Client: What stands out at this site on eukaryotic translation initiation factor 5?

Consultant: A helical lysine, held by acidic side chains of the antibody. An aromatic patch lies on one side and an exposed strand on the other. All structures and outcomes here come from prediction, not measurement, and real binding may differ.

Client: These are my sequences, numbered sequentially along each chain.

Target: MSVNVNRSVSDQSYHYKMPRLIAKVEGKGNEIKTGIVNMVDIAKALNEPPTYPTKYFGCELGAQNQFDVKNDCYIVNGSHEANKLQDMLDGFIKNFFSLS

Starting Fv: VH: EVKLHQSGAELVNPGASVKISCKAPGYPSIIPLMEWVKQRPGHGLEWIGEIILTSGLANYNEKFKDKATFTADTSSNTAYMQLSSLTSDDSAVYYCAKSDFDYWGQGTTVTVSS VL: DIELTQSPSSMYASLGERVTITCKASQDISGELNWFQQKPGKSPKTLIYHADDLADGVPSRFSGSGSGQDYSLIISSLEFEDMGIYYCLQARNNPPTFGGGTKLELK

A model of the two together, with the target as the first chain:
Amino acid sequence: MSVNVNRSVSDQSYHYKMPRLIAKVEGKGNEIKTGIVNMVDIAKALNEPPTYPTKYFGCELGAQNQFDVKNDCYIVNGSHEANKLQDMLDGFIKNFFSLS
Amino acid sequence: EVKLHQSGAELVNPGASVKISCKAPGYPSIIPLMEWVKQRPGHGLEWIGEIILTSGLANYNEKFKDKATFTADTSSNTAYMQLSSLTSDDSAVYYCAKSDFDYWGQGTTVTVSS
Amino acid sequence: DIELTQSPSSMYASLGERVTITCKASQDISGELNWFQQKPGKSPKTLIYHADDLADGVPSRFSGSGSGQDYSLIISSLEFEDMGIYYCLQARNNPPTFGGGTKLELK
Repeated sequence: MSVNVNRSVSDQSYHYKMPRLIAKVEGKGNEIKTGIVNMVDIAKALNEPPTYPTKYFGCELGAQNQFDVKNDCYIVNGSHEANKLQDMLDGFIKNFFSLS
Repeated sequence: EVKLHQSGAELVNPGASVKISCKAPGYPSIIPLMEWVKQRPGHGLEWIGEIILTSGLANYNEKFKDKATFTADTSSNTAYMQLSSLTSDDSAVYYCAKSDFDYWGQGTTVTVSS
Repeated sequence: DIELTQSPSSMYASLGERVTITCKASQDISGELNWFQQKPGKSPKTLIYHADDLADGVPSRFSGSGSGQDYSLIISSLEFEDMGIYYCLQARNNPPTFGGGTKLELK
């Protein structure tokens, strides 16, 4: 499955292919973690394993990741807002299309 | 069949640097992640870090952050790892691999002369 | 870092024998454990993903099991080509870490 989604673009068919990122912040203090609830659906739209976009977030944010693939658990350490993660991913995808 | 091709064996002096290449096939990927792994005899396998080939963004194992530097050339789909300030402890076989470790390069032997 | 302890470090086994190799993690890794085979002079090859998912092209005599901290790789009937070193890898947390390896030799 190829991905052509860019949320900064007004093309509604483009937005239709990739669901909006849903994040849940859990934990307290220095143990705060952000789970990306629908990472499997996002990754399907990207035609990538779900660990790949999670690792992208880890690399970009300088944050560690945690995984439990059988339970669809994809975690970036720290408190991260869904709209910020979405903006990061949208920007990364835009750059990929300008390189191709 | 995915094949990762690494540069050839290196014999180097202590204190020098070496740069290992890993060429991946040019499949379309939004997030082309490449892993680097060290294997010393008697020490098993150690993860060095990973790089996203299209952006150059990297994540390093803390143990190797002062030893290894990752770069990439997007036009040739090639990842590079530079190892600096070489000592005998850096003598090893170095592998690149896809992020899920389903495909590995053939390995690059680095020998630091004593 | 999560430490993986493999047992045994080496072993001898006969053709057709059932072989079990274990990997114990220093903490719960929620089934995020992969198994690899490395033959002499070759790159590692993935056998098992996520504790019990057989990788494509791997013979069905290989299987994996376990949960929490305790995991096993099983070869139901040892074949000549199964000689080599076996490694586990946890992918639960960064940095991913490998076990020390298990060298499997024929009697």

With that Fv as the baseline, does heavy Ile30→Met + Thr54→Phe make the association less stable?

Consultant: Yes, it is predicted to be less stable. In CDR-H1, Met30 trades the target's Leu46 and Phe92 for Ile93 and Phe97. In CDR-H2, Phe54 settles against Phe92 and Phe96. The added hydrophobic contact doesn't explain the decline.

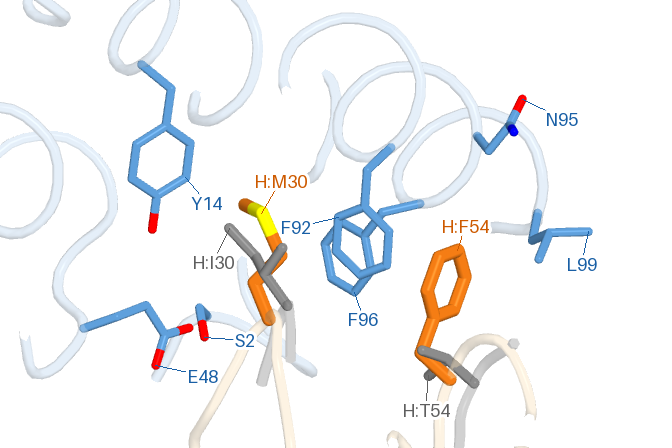
Heavy Ile30→Met + Thr54→Phe near target Phe92 and Phe96, with old side chains gray, new ones orange and target residues blue. These views use one predicted model apiece and draw its polar contacts as dashes; the discussion ignores those that don't recur across predictions.

Client: Does light Ala91→Gln give better affinity than the baseline?

Consultant: No, predicted affinity is poorer. Alanine in CDR-L3 grazes target Phe67, and glutamine only adds a brush with Lys55, perhaps bringing polar bulk without a hydrogen-bond partner.

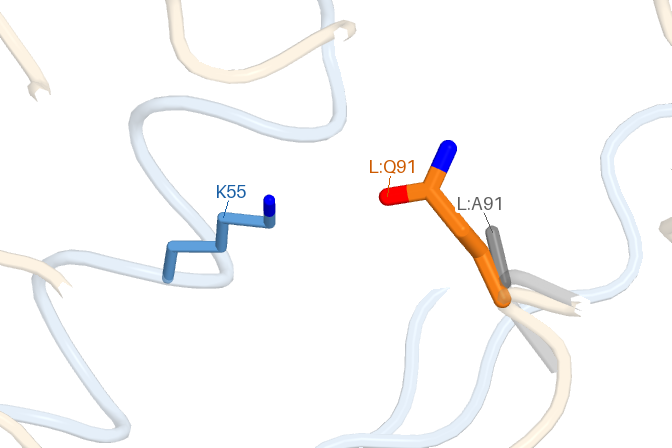
Light Ala91→Gln beside target Lys55.

Client: Would I regret ordering heavy Ile31→Tyr + light Asn94→Ser?

Consultant: Probably; modelled binding gets much worse. Tyr31 reaches target Leu89 and Phe92 but loses Pro53 and the backbone hydrogen bond to Glu48, while nearby heavy residues shed aromatic contacts. Ser94 rests against Gln64. Burying tyrosine's hydroxyl may be costly, though neither substitution is isolated.

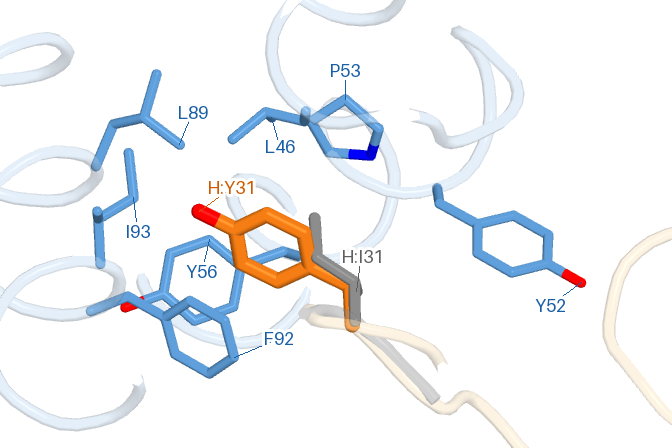
Heavy Ile31→Tyr among target Tyr52, Tyr56, Leu89 and Phe92.

Client: Does heavy Ser99→Glu destabilize the complex?

Consultant: No, computed stability is about the same. This CDR-H3 position gives up its hydrogen bond to target Lys55 and gains a backbone bond to Tyr52. The new acid forms no salt bridge.

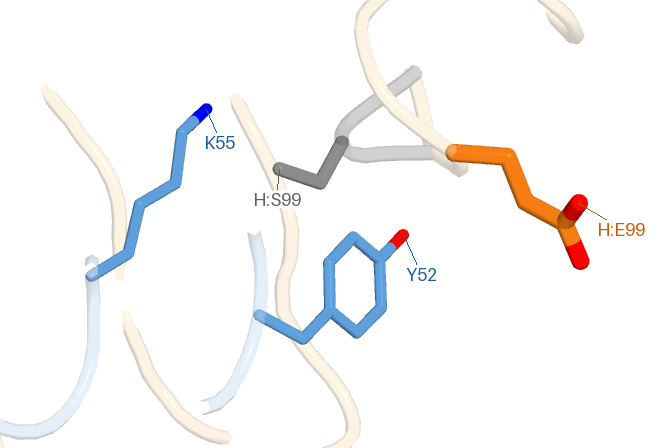
Heavy Ser99→Glu near target Tyr52 and Lys55.

Client: Does light His50→Trp improve affinity?

Consultant: No, expected affinity is far poorer, and the mutant cannot be placed reliably. The CDR-L2 histidine lies against target Val69 and Lys70, where a larger ring may not fit.

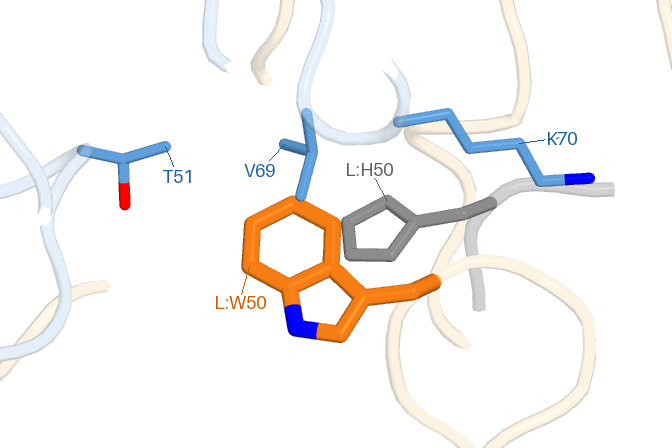
Light His50→Trp near target Val69 and Lys70.

Client: Would I regret heavy Glu50→Gln + Asn59→Leu?

Consultant: Not really; predicted binding is essentially unchanged. Gln50 in CDR-H2 exchanges the salt bridge to target Lys55 for contact with Cys59, and Leu59 stays peripheral. Heavy Asp100 now pairs with the lysine, possibly compensating.

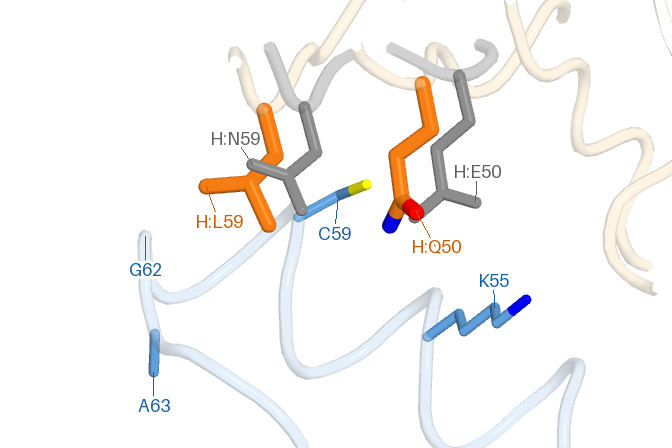
Heavy Glu50→Gln + Asn59→Leu near target Lys55, Cys59 and Ala63.

Client: Does light Ser30→Tyr loosen the association?

Consultant: No, modelled stability holds about level. Both side chains lie against target Asp68, so the ring finds no new partner from CDR-L1.

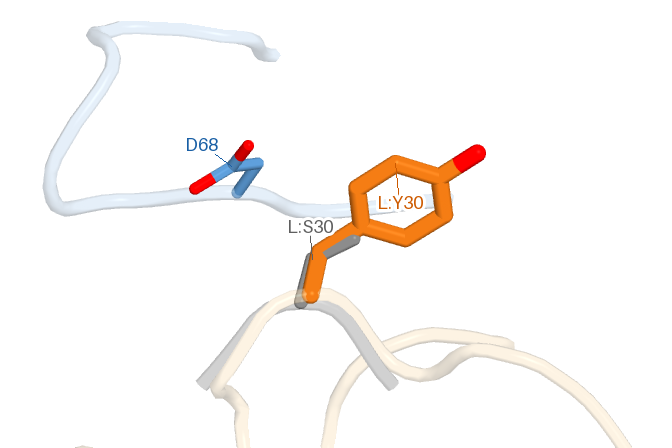
Light Ser30→Tyr beside target Asp68.

Client: Does light Asp53→Tyr + Asn93→Thr beat the baseline's affinity?

Consultant: No, it is predicted to be poorer. Thr93 gains hydrogen bonds to target Gln64 and the Asn65 backbone, but Tyr53 abandons the salt bridge to Lys70. That loss may outweigh the gain.

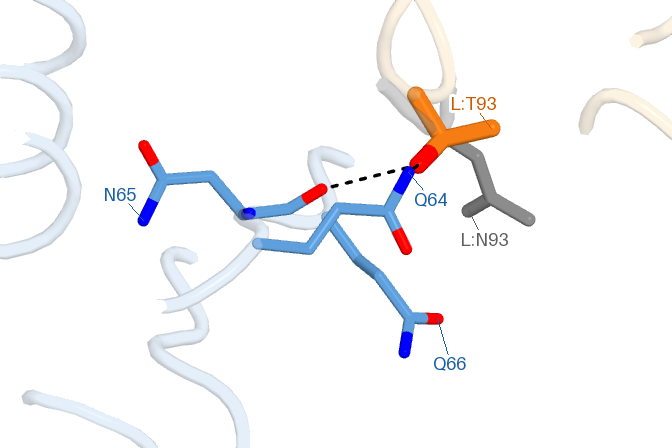
Light Asn93→Thr beside target Gln64, Asn65 and Gln66.

Client: Is heavy Ile31→Lys + Leu33→Phe an order I'd regret?

Consultant: Probably; expected binding is much worse, with no trustworthy pose. Ile31 sits among the target's Tyr52, Pro53 and Tyr56, and Leu33 against Tyr52 and Lys55. A buried charge or crowding could be responsible.

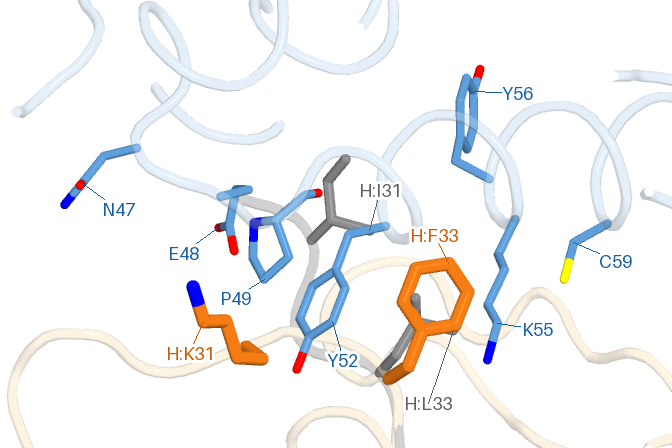
Heavy Ile31→Lys + Leu33→Phe laid onto the baseline pose, near target Tyr52, Lys55 and Tyr56.

Client: Does light Glu32→Asn make the association less stable?

Consultant: Yes, in the prediction it does. Asparagine replaces a like-charge approach to target Asp68 with a hydrogen bond, but no longer nestles against Phe67 and Val69. Glutamate's reach may matter more than the repulsion.

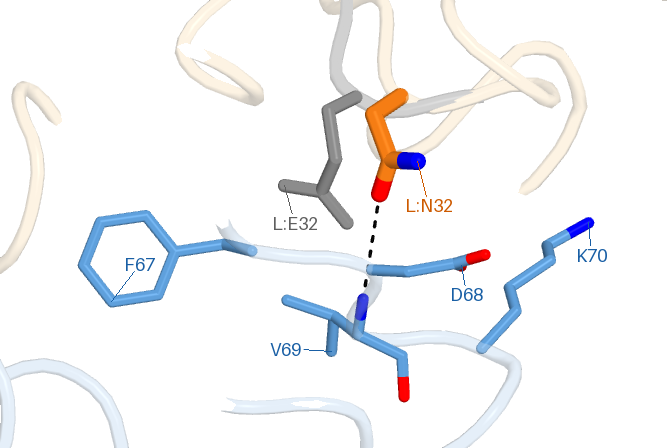
Light Glu32→Asn beside target Phe67, Asp68 and Val69.

Client: Does heavy Ile30→Arg + light Arg92→Tyr raise affinity?

Consultant: No, computed affinity is far poorer. Arg30 loses target Leu46 and Phe92, a hydrophobic surface probably ill suited to charge. Tyr92 keeps the backbone pairing with Phe67 but lacks arginine's additional bond there. Either could contribute.

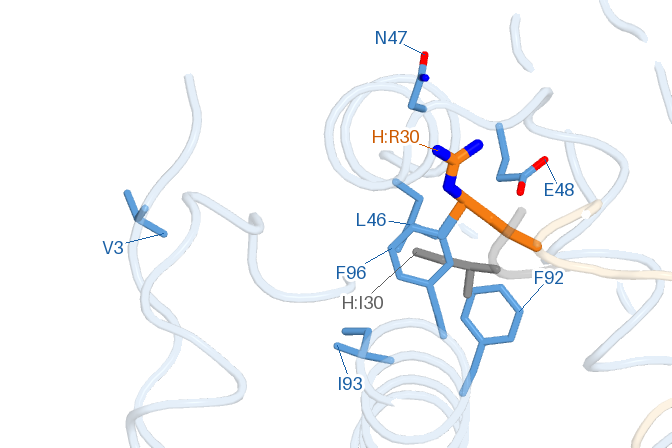
Heavy Ile30→Arg near target Leu46, Glu48, Phe92 and Phe96.

Client: Would I regret heavy Thr54→Lys + Lys98→Gln?

Consultant: Probably; predicted binding worsens greatly. Lys54 brings a charge against target Phe96, Gln98 loses a faint touch on Tyr52, and heavy Ile30 leaves Leu46. These modest changes don't fully explain the drop.

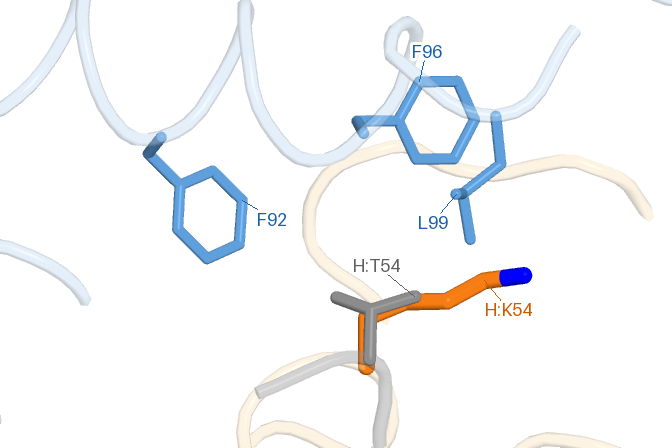
Heavy Thr54→Lys near target Phe92, Phe96 and Leu99.

Client: Does light Asn94→Gln destabilize the association?

Consultant: No, it is predicted to become more stable, and this mutant becomes the baseline. Asparagine only skims target Gln64 and Asn65. Glutamine lies along them and hydrogen-bonds to the Asn65 backbone, apparently helped by its extra length. Heavy Asn59 and light Arg92 also gain bonds to Gln64 and Gln66, respectively.

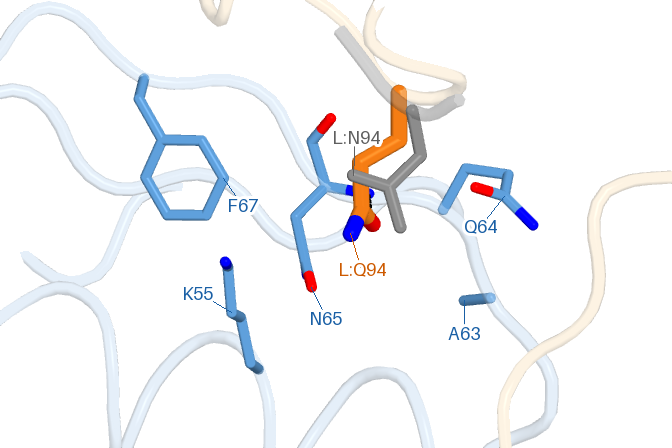
Light Asn94→Gln beside target Gln64, Asn65 and Phe67.

Client: Does heavy Ile31→Gly + light Asn93→Gly give better affinity than this baseline?

Consultant: No, far poorer affinity is expected, and the pose is uncertain. The glycines remove side chains that meet the target's aromatic patch and Gln66, and may also loosen both loops.

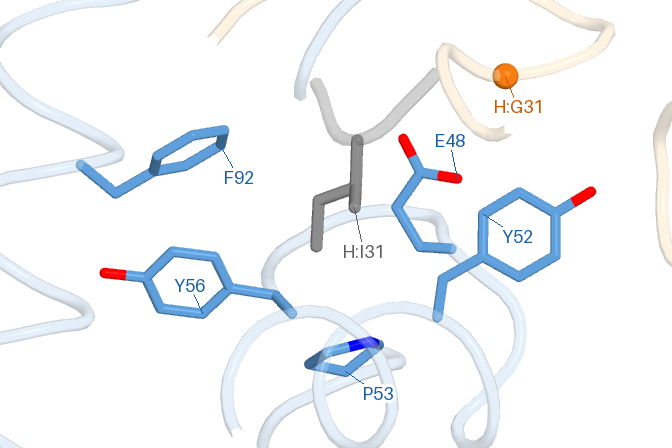
Heavy Ile31→Gly laid onto the baseline pose, near target Tyr52, Pro53 and Tyr56.

Client: Would I regret light Asp53→Gln + Arg92→Thr?

Consultant: Probably; modelled binding is much worse. Thr92 keeps the bonds to target Phe67 but loses Gln66, and light Glu32 slips off Phe67. Asp53 only grazes Lys70 in this baseline, so I suspect position 92, without proof.

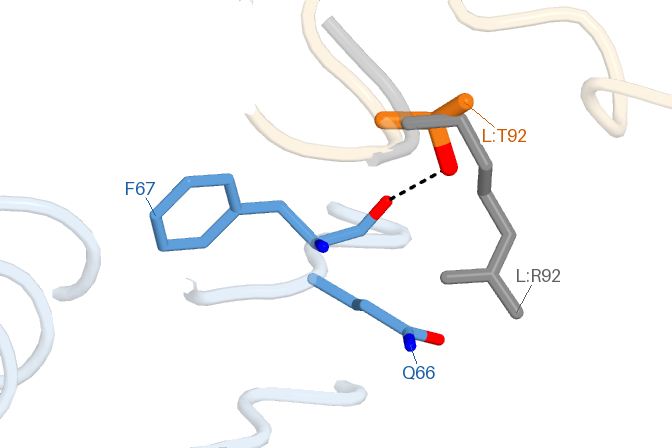
Light Arg92→Thr beside target Gln66 and Phe67.

Client: Does heavy Leu33→Met + Asn59→Asp make the complex less stable?

Consultant: Yes, much less stable by prediction. Met33 keeps leucine's partners, but Asp59 loses the hydrogen bonds to target Gln64 and the Ala63 backbone, plausibly because aspartate lacks an amide donor. Heavy Ile30, Ile31 and Ile52 lose contacts too.

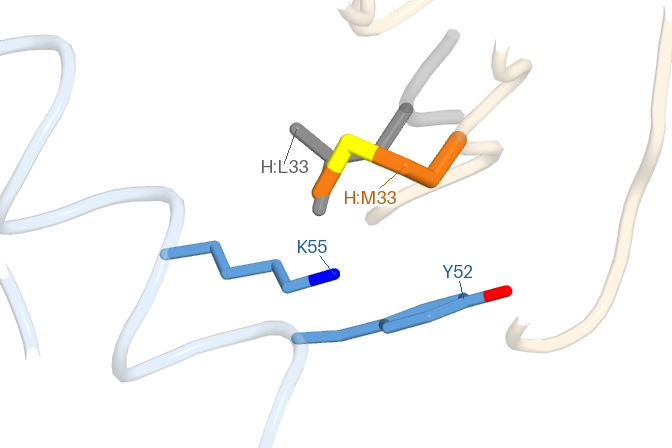
Heavy Leu33→Met beside target Tyr52 and Lys55.

Client: Does heavy Ile31→Phe + light Pro96→Phe improve affinity?

Consultant: Yes, predicted affinity is better, so both enter the baseline. Phe31 loses the backbone bond to Glu48 but keeps Tyr52, Pro53 and Tyr56 and extends to Leu46, Leu89 and Phe92, seemingly filling that target pocket. Phe96 in CDR-L3 meets Lys55 and Phe67, where proline made no lasting contact. The credit can't be divided.

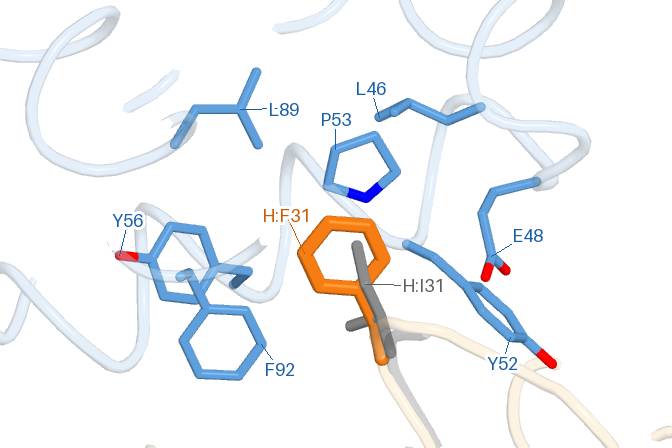
Heavy Ile31→Phe among target Leu46, Tyr52, Pro53, Tyr56, Leu89 and Phe92.

Client: Would I regret heavy Glu50→Arg + Asn59→Tyr?

Consultant: Probably; expected binding is far worse, with no dependable placement. Arginine would face target Lys55 with a like charge, and tyrosine could disrupt asparagine's bonds to Ala63 and Gln64.

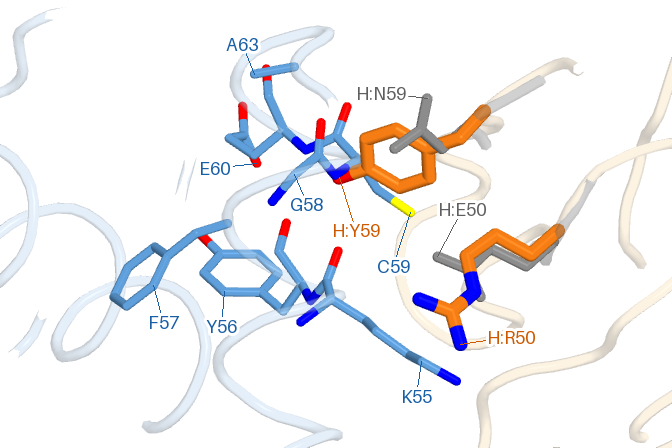
Heavy Glu50→Arg + Asn59→Tyr laid onto the baseline pose, near target Lys55, Cys59 and Ala63.

Client: Which design comes out best?

Consultant: The one with heavy Ile31→Phe + light Asn94→Gln + light Pro96→Phe. It has a confidently modelled interface and is predicted to bind far better than the start.

Final Fv: VH: EVKLHQSGAELVNPGASVKISCKAPGYPSIFPLMEWVKQRPGHGLEWIGEIILTSGLANYNEKFKDKATFTADTSSNTAYMQLSSLTSDDSAVYYCAKSDFDYWGQGTTVTVSS VL: DIELTQSPSSMYASLGERVTITCKASQDISGELNWFQQKPGKSPKTLIYHADDLADGVPSRFSGSGSGQDYSLIISSLEFEDMGIYYCLQARNQPFTFGGGTKLELK

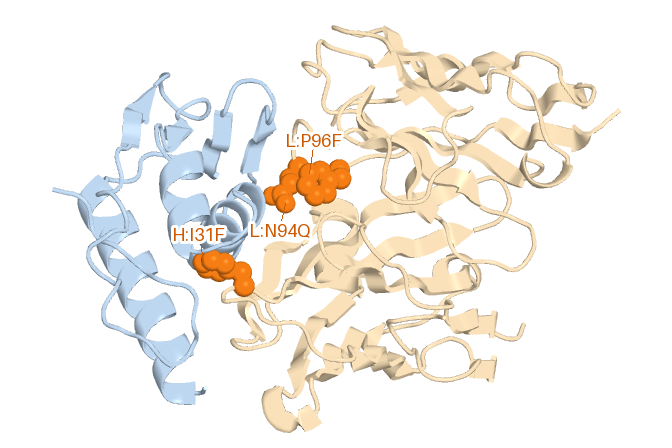
The whole final complex, with the target pale blue, the binder pale orange and side chains that differ from the start as orange spheres.

Client: What does this target want from a binder?

Consultant: The predictions favor hydrophobic side chains in its aromatic patch, from heavy Ile30, Phe31, Leu33, Ile52 and Leu57. Around target Lys55 they favor acids, heavy Glu35, Glu50 and Asp100, with light Phe96 alongside, although a neutral residue at heavy 50 is tolerated in one pairing.

Along the target's Gln64 to Phe67, they favor hydrogen bonding from heavy Asn59 and light Arg92 and Gln94. Light Glu32, His50 and Asp52 cover the stretch through Lys70.

They disfavor extra bulk at light 50 and 91, and shortening light 32. Less certainly, since the evidence comes from paired substitutions, avoid positive charge in the aromatic patch or facing Lys55, and tyrosine or glycine at heavy 31.